Designing a minibinder against a bacterial tRNA-specific adenosine deaminase

The surface this binder covers is made mostly of two helices, one near each end of the target's sequence. Together they present a strip of hydrophobic side chains bordered by acidic and basic ones. The target is a bacterial tRNA-specific adenosine deaminase, and the binder is a helical minibinder of 74 residues. All structures and binding effects described here are computed, not measured.

Target sequence: MEKPDHQHFMKEAIKQAVTALEKGEVPVGAVVVWKNKIVARAYNQMEMLRDPTAHAEMIALTQASETLAGMEEAKAEIPVKRNNQTPDHRGSLEGATLYVTLEPCPMCAGALVMTKCENLVYGARDPKAGACHSLYHITDDERLNHRVKVTGGVMAEDAKFLLGEFFKSLRKDRR

Starting binder: MNFYDVYKAVKKYKDDEDRINGVREVIKDDSPEDIENQIKFVERVNEFMGSDDYDIIIRILKELLEEKRKEEAQ

Structure prediction before any mutation:
């Protein structure tokens, strides 16, 4: 198995976090990678959508499932395909890696398990809500029917920088 | 200062003088230290983005910082 370039894909997630920042959102960004290709890009949209569950991870995982399902529909016109590198076209994210700038919360960690995402790579830890290391180990809890391979700390200082400056700016703007 | 408000002011206009005036209004209550910190923040962000928009923001903030320093010196 080739080693993925975690820094390359985390940089893409960081660019999504900056896009969130440009829109006044908490700067969390995510990309989903499958077979070394980005199949989803998303950023936090909680304020824009008025939806507290509109986390970058949730949007990215939903987009990735739709994209991979669409690829399978297109392949229905093609006779033969390689066997074990074809994902489950009904929303399964087997073989996919989620890159996200902040450690997933319990909701998003559960979504990673439910979609059978193979790998999680996150940037900064979330000591208040992180469910992949900090508070809980939902993504690799052996009692669940799927275990996600977890790598943390990739470009963590850059991810922390964006978050820290955003929240510092909010404190000055509160009136 | 909120980065979003500065970014939005720059994106709202095409003319440089309008952009400067927009940003001036956003930062009118900010101290020189606040503006200095925002410049450093945008410079760090631009290392990832490499965008002409961020170059414009940095230039405008530096110009306005100089204005505020001159006002304090008088």

The binder meets this surface with its first, third and fourth helices. Each candidate adds mutations to the best design so far and is compared with it.

We begin with F41V, in the binder's third helix, where F41 rests against the target's L21, F161, L162 and E165. Put simply, the binder is predicted to stick about as tightly as before. Valine still reaches F161 and E165, so the ring's other contacts seem dispensable. The starting design stays.

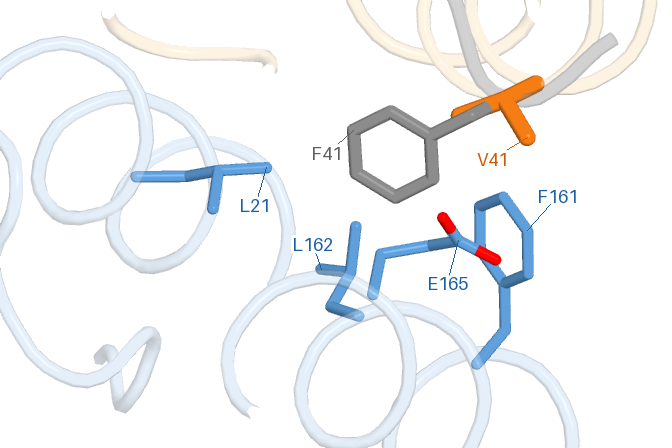
F41V beside the target's L21, F161, L162 and E165, with the old side chain gray, the new one orange and target residues blue. In every panel, a dashed line is a polar contact in that particular model; the text follows the consensus of the predictions, so the two can differ.

F41D comes paired with F48Q. Further along the same helix, F48 covers the target's K11, I14, M155 and D158. If these go ahead, the starting design is expected to remain by far the better binder. The candidate has no reliable docked position. Polar groups probably suit these partly greasy patches poorly, and D41 would sit near the acidic E165, but the two effects cannot be separated.

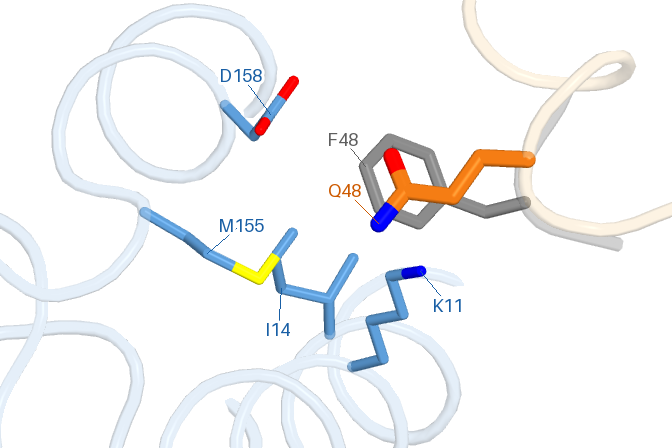
F48Q, laid onto the earlier design's pose, with the target's K11, I14, M155 and D158.

Next come F3L, D34E and F41V. In the first helix, F3 lies against the target's L21 and E22, while D34, in the third, forms a salt bridge with its K172. Against the target, this candidate is predicted to perform far worse. E34 keeps the bridge and V41 behaves as before, but L3 touches only L21. Since F41V alone was neutral, suspicion falls on F3L, though it is not isolated here.

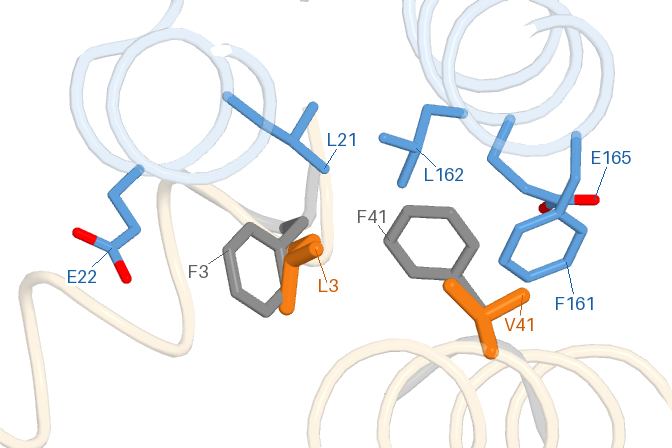
F41V and F3L with the target's L21, E22, F161, L162 and E165.

F3Y and Y54F add a hydroxyl to one ring and remove it from another. Both original residues touch the target's E22, and Y54, in the fourth helix, hydrogen bonds to it. Introduced together, they are a large setback for predicted binding. No trustworthy pose emerges. Phenylalanine cannot make that hydrogen bond, and a hydroxyl may fit badly at position 3; either could be responsible.

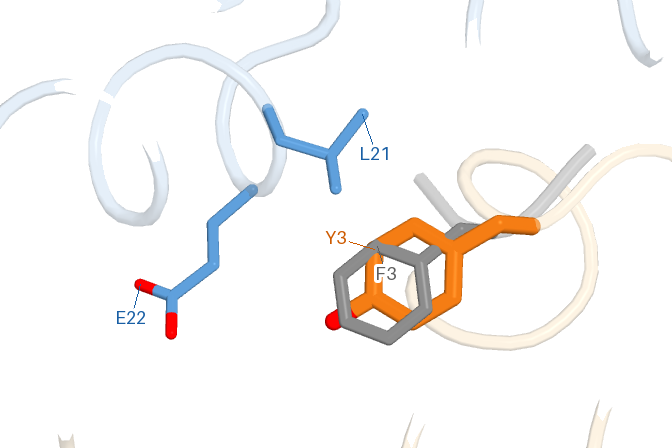
F3Y with the target's L21 and E22.

F41Y, R44K and F48H all alter the third helix. Between the two phenylalanines, R44 pairs with the target's D158 and leans on F161. In short, the trio is expected to make the binder stick far less tightly. Its placement becomes uncertain. Both rings turn more polar and lysine lacks arginine's broad, flat tip, so there are several plausible causes.

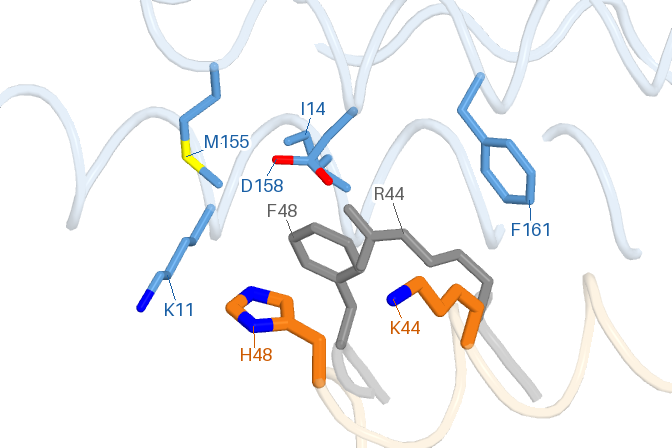
F48H and R44K, laid onto the earlier design's pose, with the target's K11, I14, M155, D158 and F161.

F3H changes only the ring that sits against the target's L21 and E22. With it in place, the starting design is predicted to be much the better binder. Histidine leaves both partners and instead touches and hydrogen bonds to the target's E165. That bond apparently cannot replace a hydrophobic ring over L21.

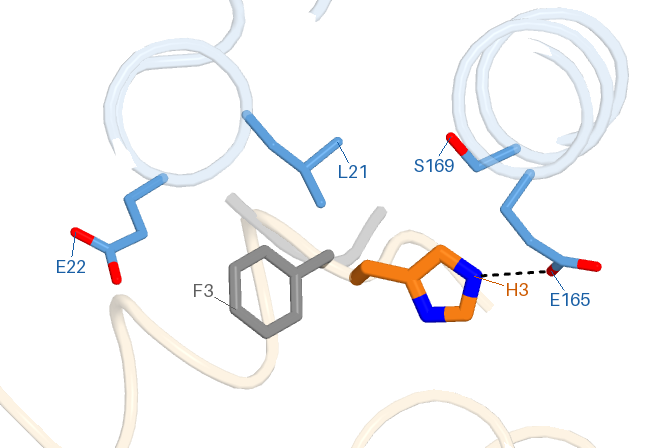
F3H with the target's L21, E22, E165 and S169.

The next candidate combines N2R, Y4H and S31T. N2 grazes the target's S169, Y4 lies along its E22, K23 and G24, and S31 is a loop residue with no lasting target contact. This candidate is predicted to outperform the starting design. R2 brushes the target's D173, H4 keeps the tyrosine's partners, and T31 makes no lasting contact either. A positive charge near D173 might help, but the contacts do not clearly explain the gain. All three mutations carry forward.

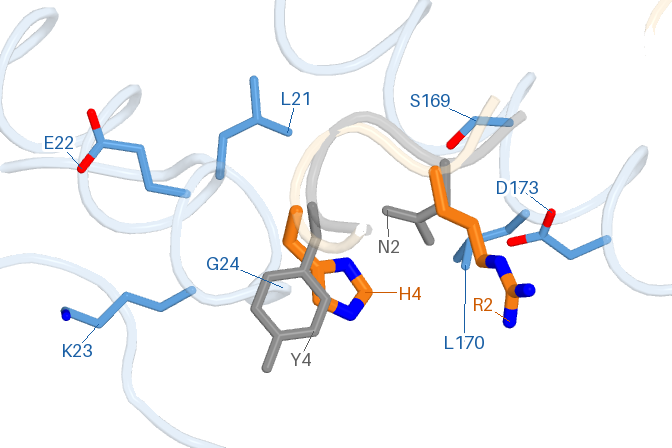
Y4H and N2R with the target's L21, E22, K23, G24, S169 and D173.

R2L, F3L and Y54F replace the arginine near the target's D173, the ring on L21 and E22, and the tyrosine that now touches V18 as well as bonding to E22. For computed binding, they are a major setback. The binder cannot be placed with confidence. Changes at positions 3 and 54 have failed together before, so R2L need not be the cause.

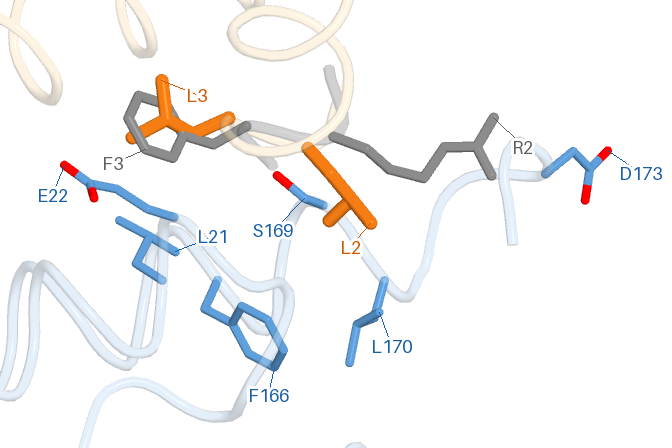
R2L and F3L with the target's L21, E22, S169 and D173.

R2N restores the original residue in place of the arginine that brushes the target's D173. The binder is expected to hold on much as before. N2 lightly touches S169 and D173. This suggests the earlier gain owed more to Y4H or S31T than to the arginine. The best design so far keeps R2.

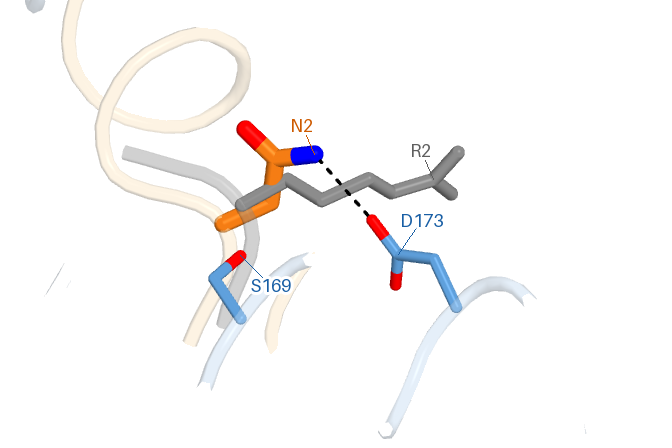
R2N with the target's S169 and D173.

F48L and M49V shrink two neighbors. F48 currently touches the target's I14, M155 and D158, and M49 its K15 and V18. If both go ahead, the best design so far is matched in predicted binding. L48 loses M155 but keeps I14 and D158, and V49 keeps both partners. Smaller hydrophobic side chains seem adequate here, but they are not adopted.

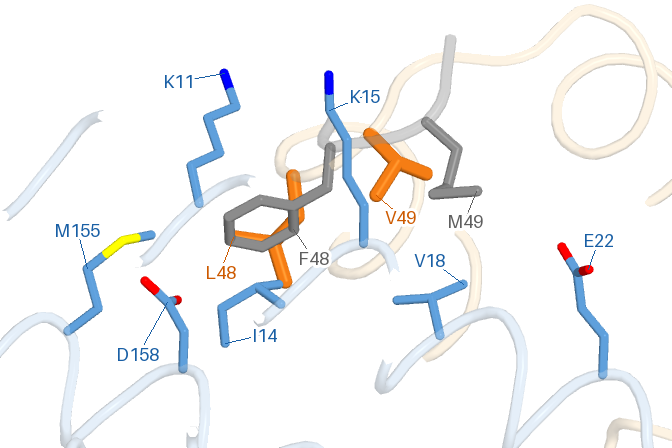
F48L and M49V with the target's I14, K15, V18, M155 and D158.

H4Q and F48M swap rings for flexible chains, one along the target's E22, K23 and G24, the other over I14, M155 and D158. The candidate is predicted to perform worse than the best design so far. Q4 touches only G24, while M48 trades M155 for F161 and L162. Elsewhere, the binder's F41 loses L162 and Y54 no longer rests against E22. Weaker packing around E22 may be the cost, though either mutation could be at fault.

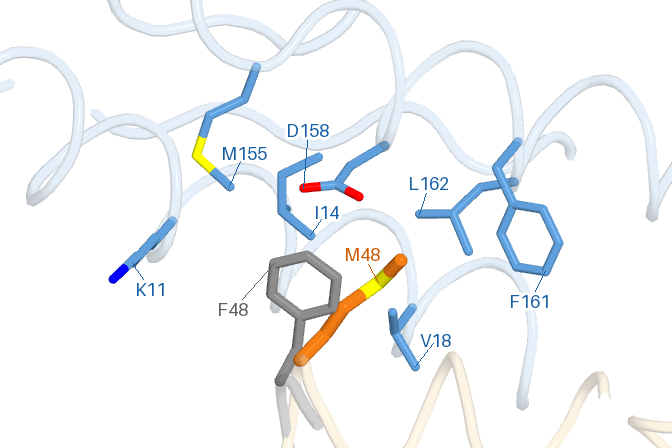
F48M with the target's I14, M155, D158, F161 and L162.

Y54Q replaces the tyrosine that lies against the target's V18 and E22 and hydrogen bonds to the latter. It is a large setback for modelled binding. Glutamine keeps the hydrogen bond but loses the packing against both residues. The bond alone seems insufficient without the ring's broad surface.

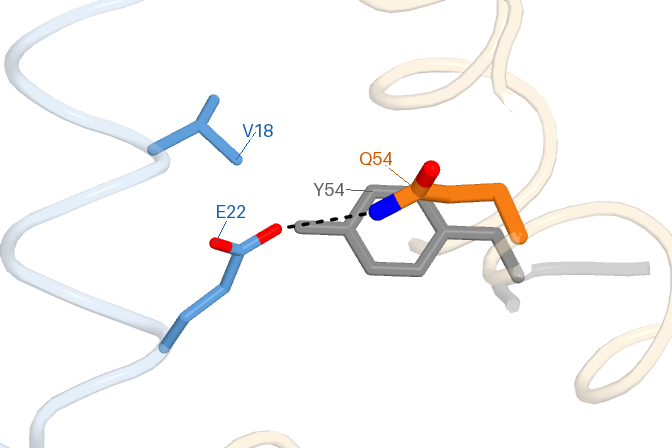
Y54Q with the target's V18 and E22.

D34E and F41V now return as a pair, changing the salt bridge partner of the target's K172 and the ring against L21, F161, L162 and E165. Put simply, they are predicted to make the binder stick more tightly. E34 keeps the bridge, and V41 touches F161 and E165. Glutamate's longer reach may suit K172, but F41V was neutral only in an earlier design, so neither gets sole credit. Both carry forward.

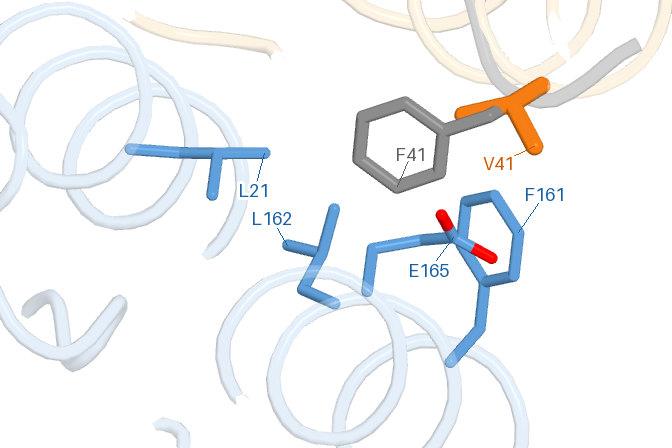
F41V with the target's L21, F161, L162 and E165.

V45L lengthens a side chain in the third helix that touches the target's V18. With this mutation, the best design so far is expected to be outperformed. Leucine reaches L21 as well as V18, and the binder's Y54 regains contact with V18. It probably fills out the hydrophobic center, covering a residue that position 41 no longer reaches. V45L is kept.

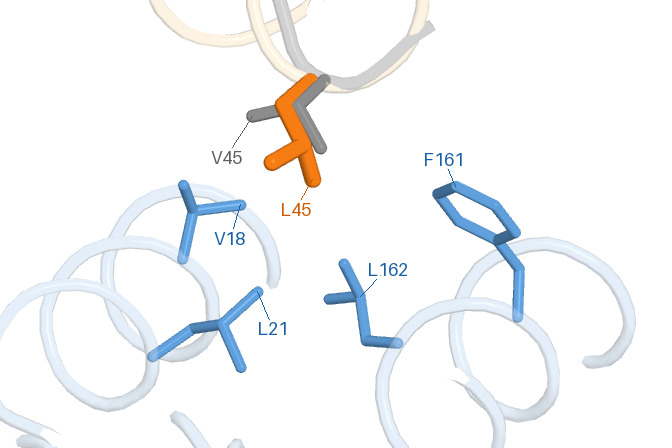
V45L with the target's V18, L21, F161 and L162.

D5E and D30E lengthen two acids. D5 has no persistent target contact, and D30, in a loop, forms a salt bridge with the target's K172. The candidate's predicted performance is on par with the best design so far. E5 finds no partner, E30 keeps the bridge, and Y54 slips off V18. Extra length appears to offer nothing here, and both aspartates stay.

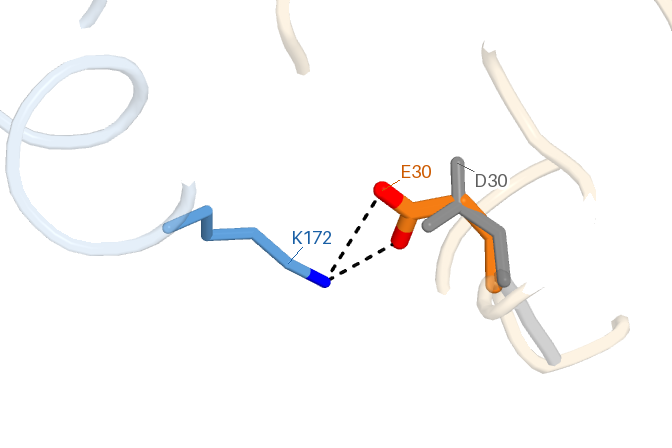
D30E with the target's K172.

F3L, this time alone, replaces the ring against the target's L21 and E22. It is a setback for predicted binding. Leucine keeps only L21, while the binder's R2 loses contact with D173 and Y54 with V18. Hydrophobicity alone seems insufficient; the flat ring may also help seat nearby residues.

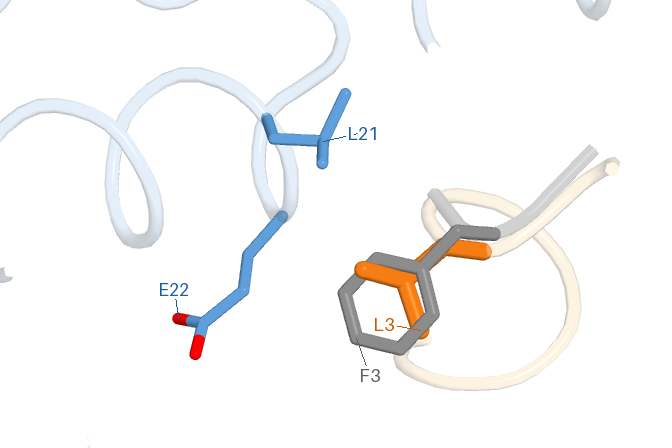
F3L with the target's L21 and E22.

Y7Q and F48Y change a first-helix tyrosine resting on the target's E22 and the ring over I14, M155 and D158. Together they are expected to loosen the binder's hold greatly. Q7 still touches E22. Y48 gains V18 and a hydrogen bond to D158 but loses M155, and Y54 loses V18. The missing ring at position 7 or the added polarity at 48 could be responsible, but the contacts do not explain so large a drop.

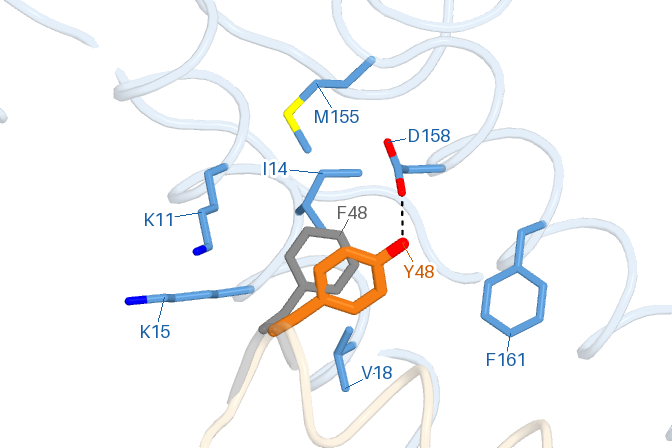
F48Y with the target's I14, V18, M155 and D158.

The best design overall carries N2R, Y4H, S31T, D34E, F41V and V45L. It is predicted to bind far better than the start, with a confidently modelled interface in which R2 forms a salt bridge with the target's D173 and H4 hydrogen bonds to the backbone of E22.

Final binder: MRFHDVYKAVKKYKDDEDRINGVREVIKDDTPEEIENQIKVVERLNEFMGSDDYDIIIRILKELLEEKRKEEAQ

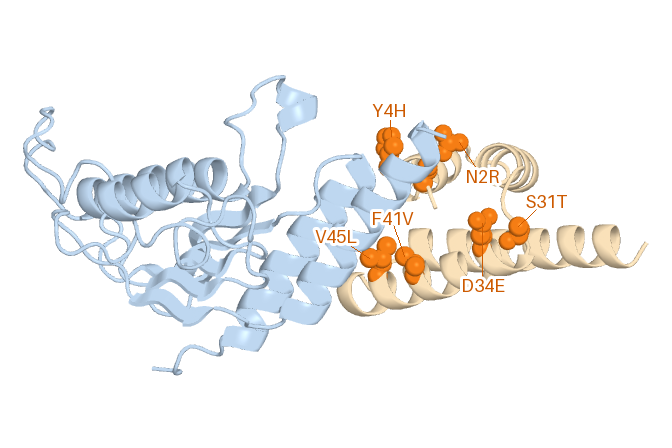
The final complex, with the target pale blue, the binder pale orange and the side chains that differ from the start as orange spheres.

For this target, the predictions favor rings gathered around its V18, L21 and E22. The clearest cases are the binder's F3, where leucine and histidine both fall short, and Y54, which supplies packing as well as a hydrogen bond. H4 and Y7 are worth keeping, though they were replaced only alongside other mutations.

Along the binder's third helix, the predictions favor hydrophobic side chains: leucine at 45 to span the target's V18 and L21, valine or phenylalanine at 41, and F48 with M49, or the smaller L48 with V49. At the rim, the best design sets D30 and E34 against the target's K172 and R44 against its D158, while the charge at position 2 appears optional. Avoid giving up ring packing at 3 or 54 for a hydrogen bond, and be wary of polar groups at 41 and 48, which appeared only in combinations predicted to bind far worse.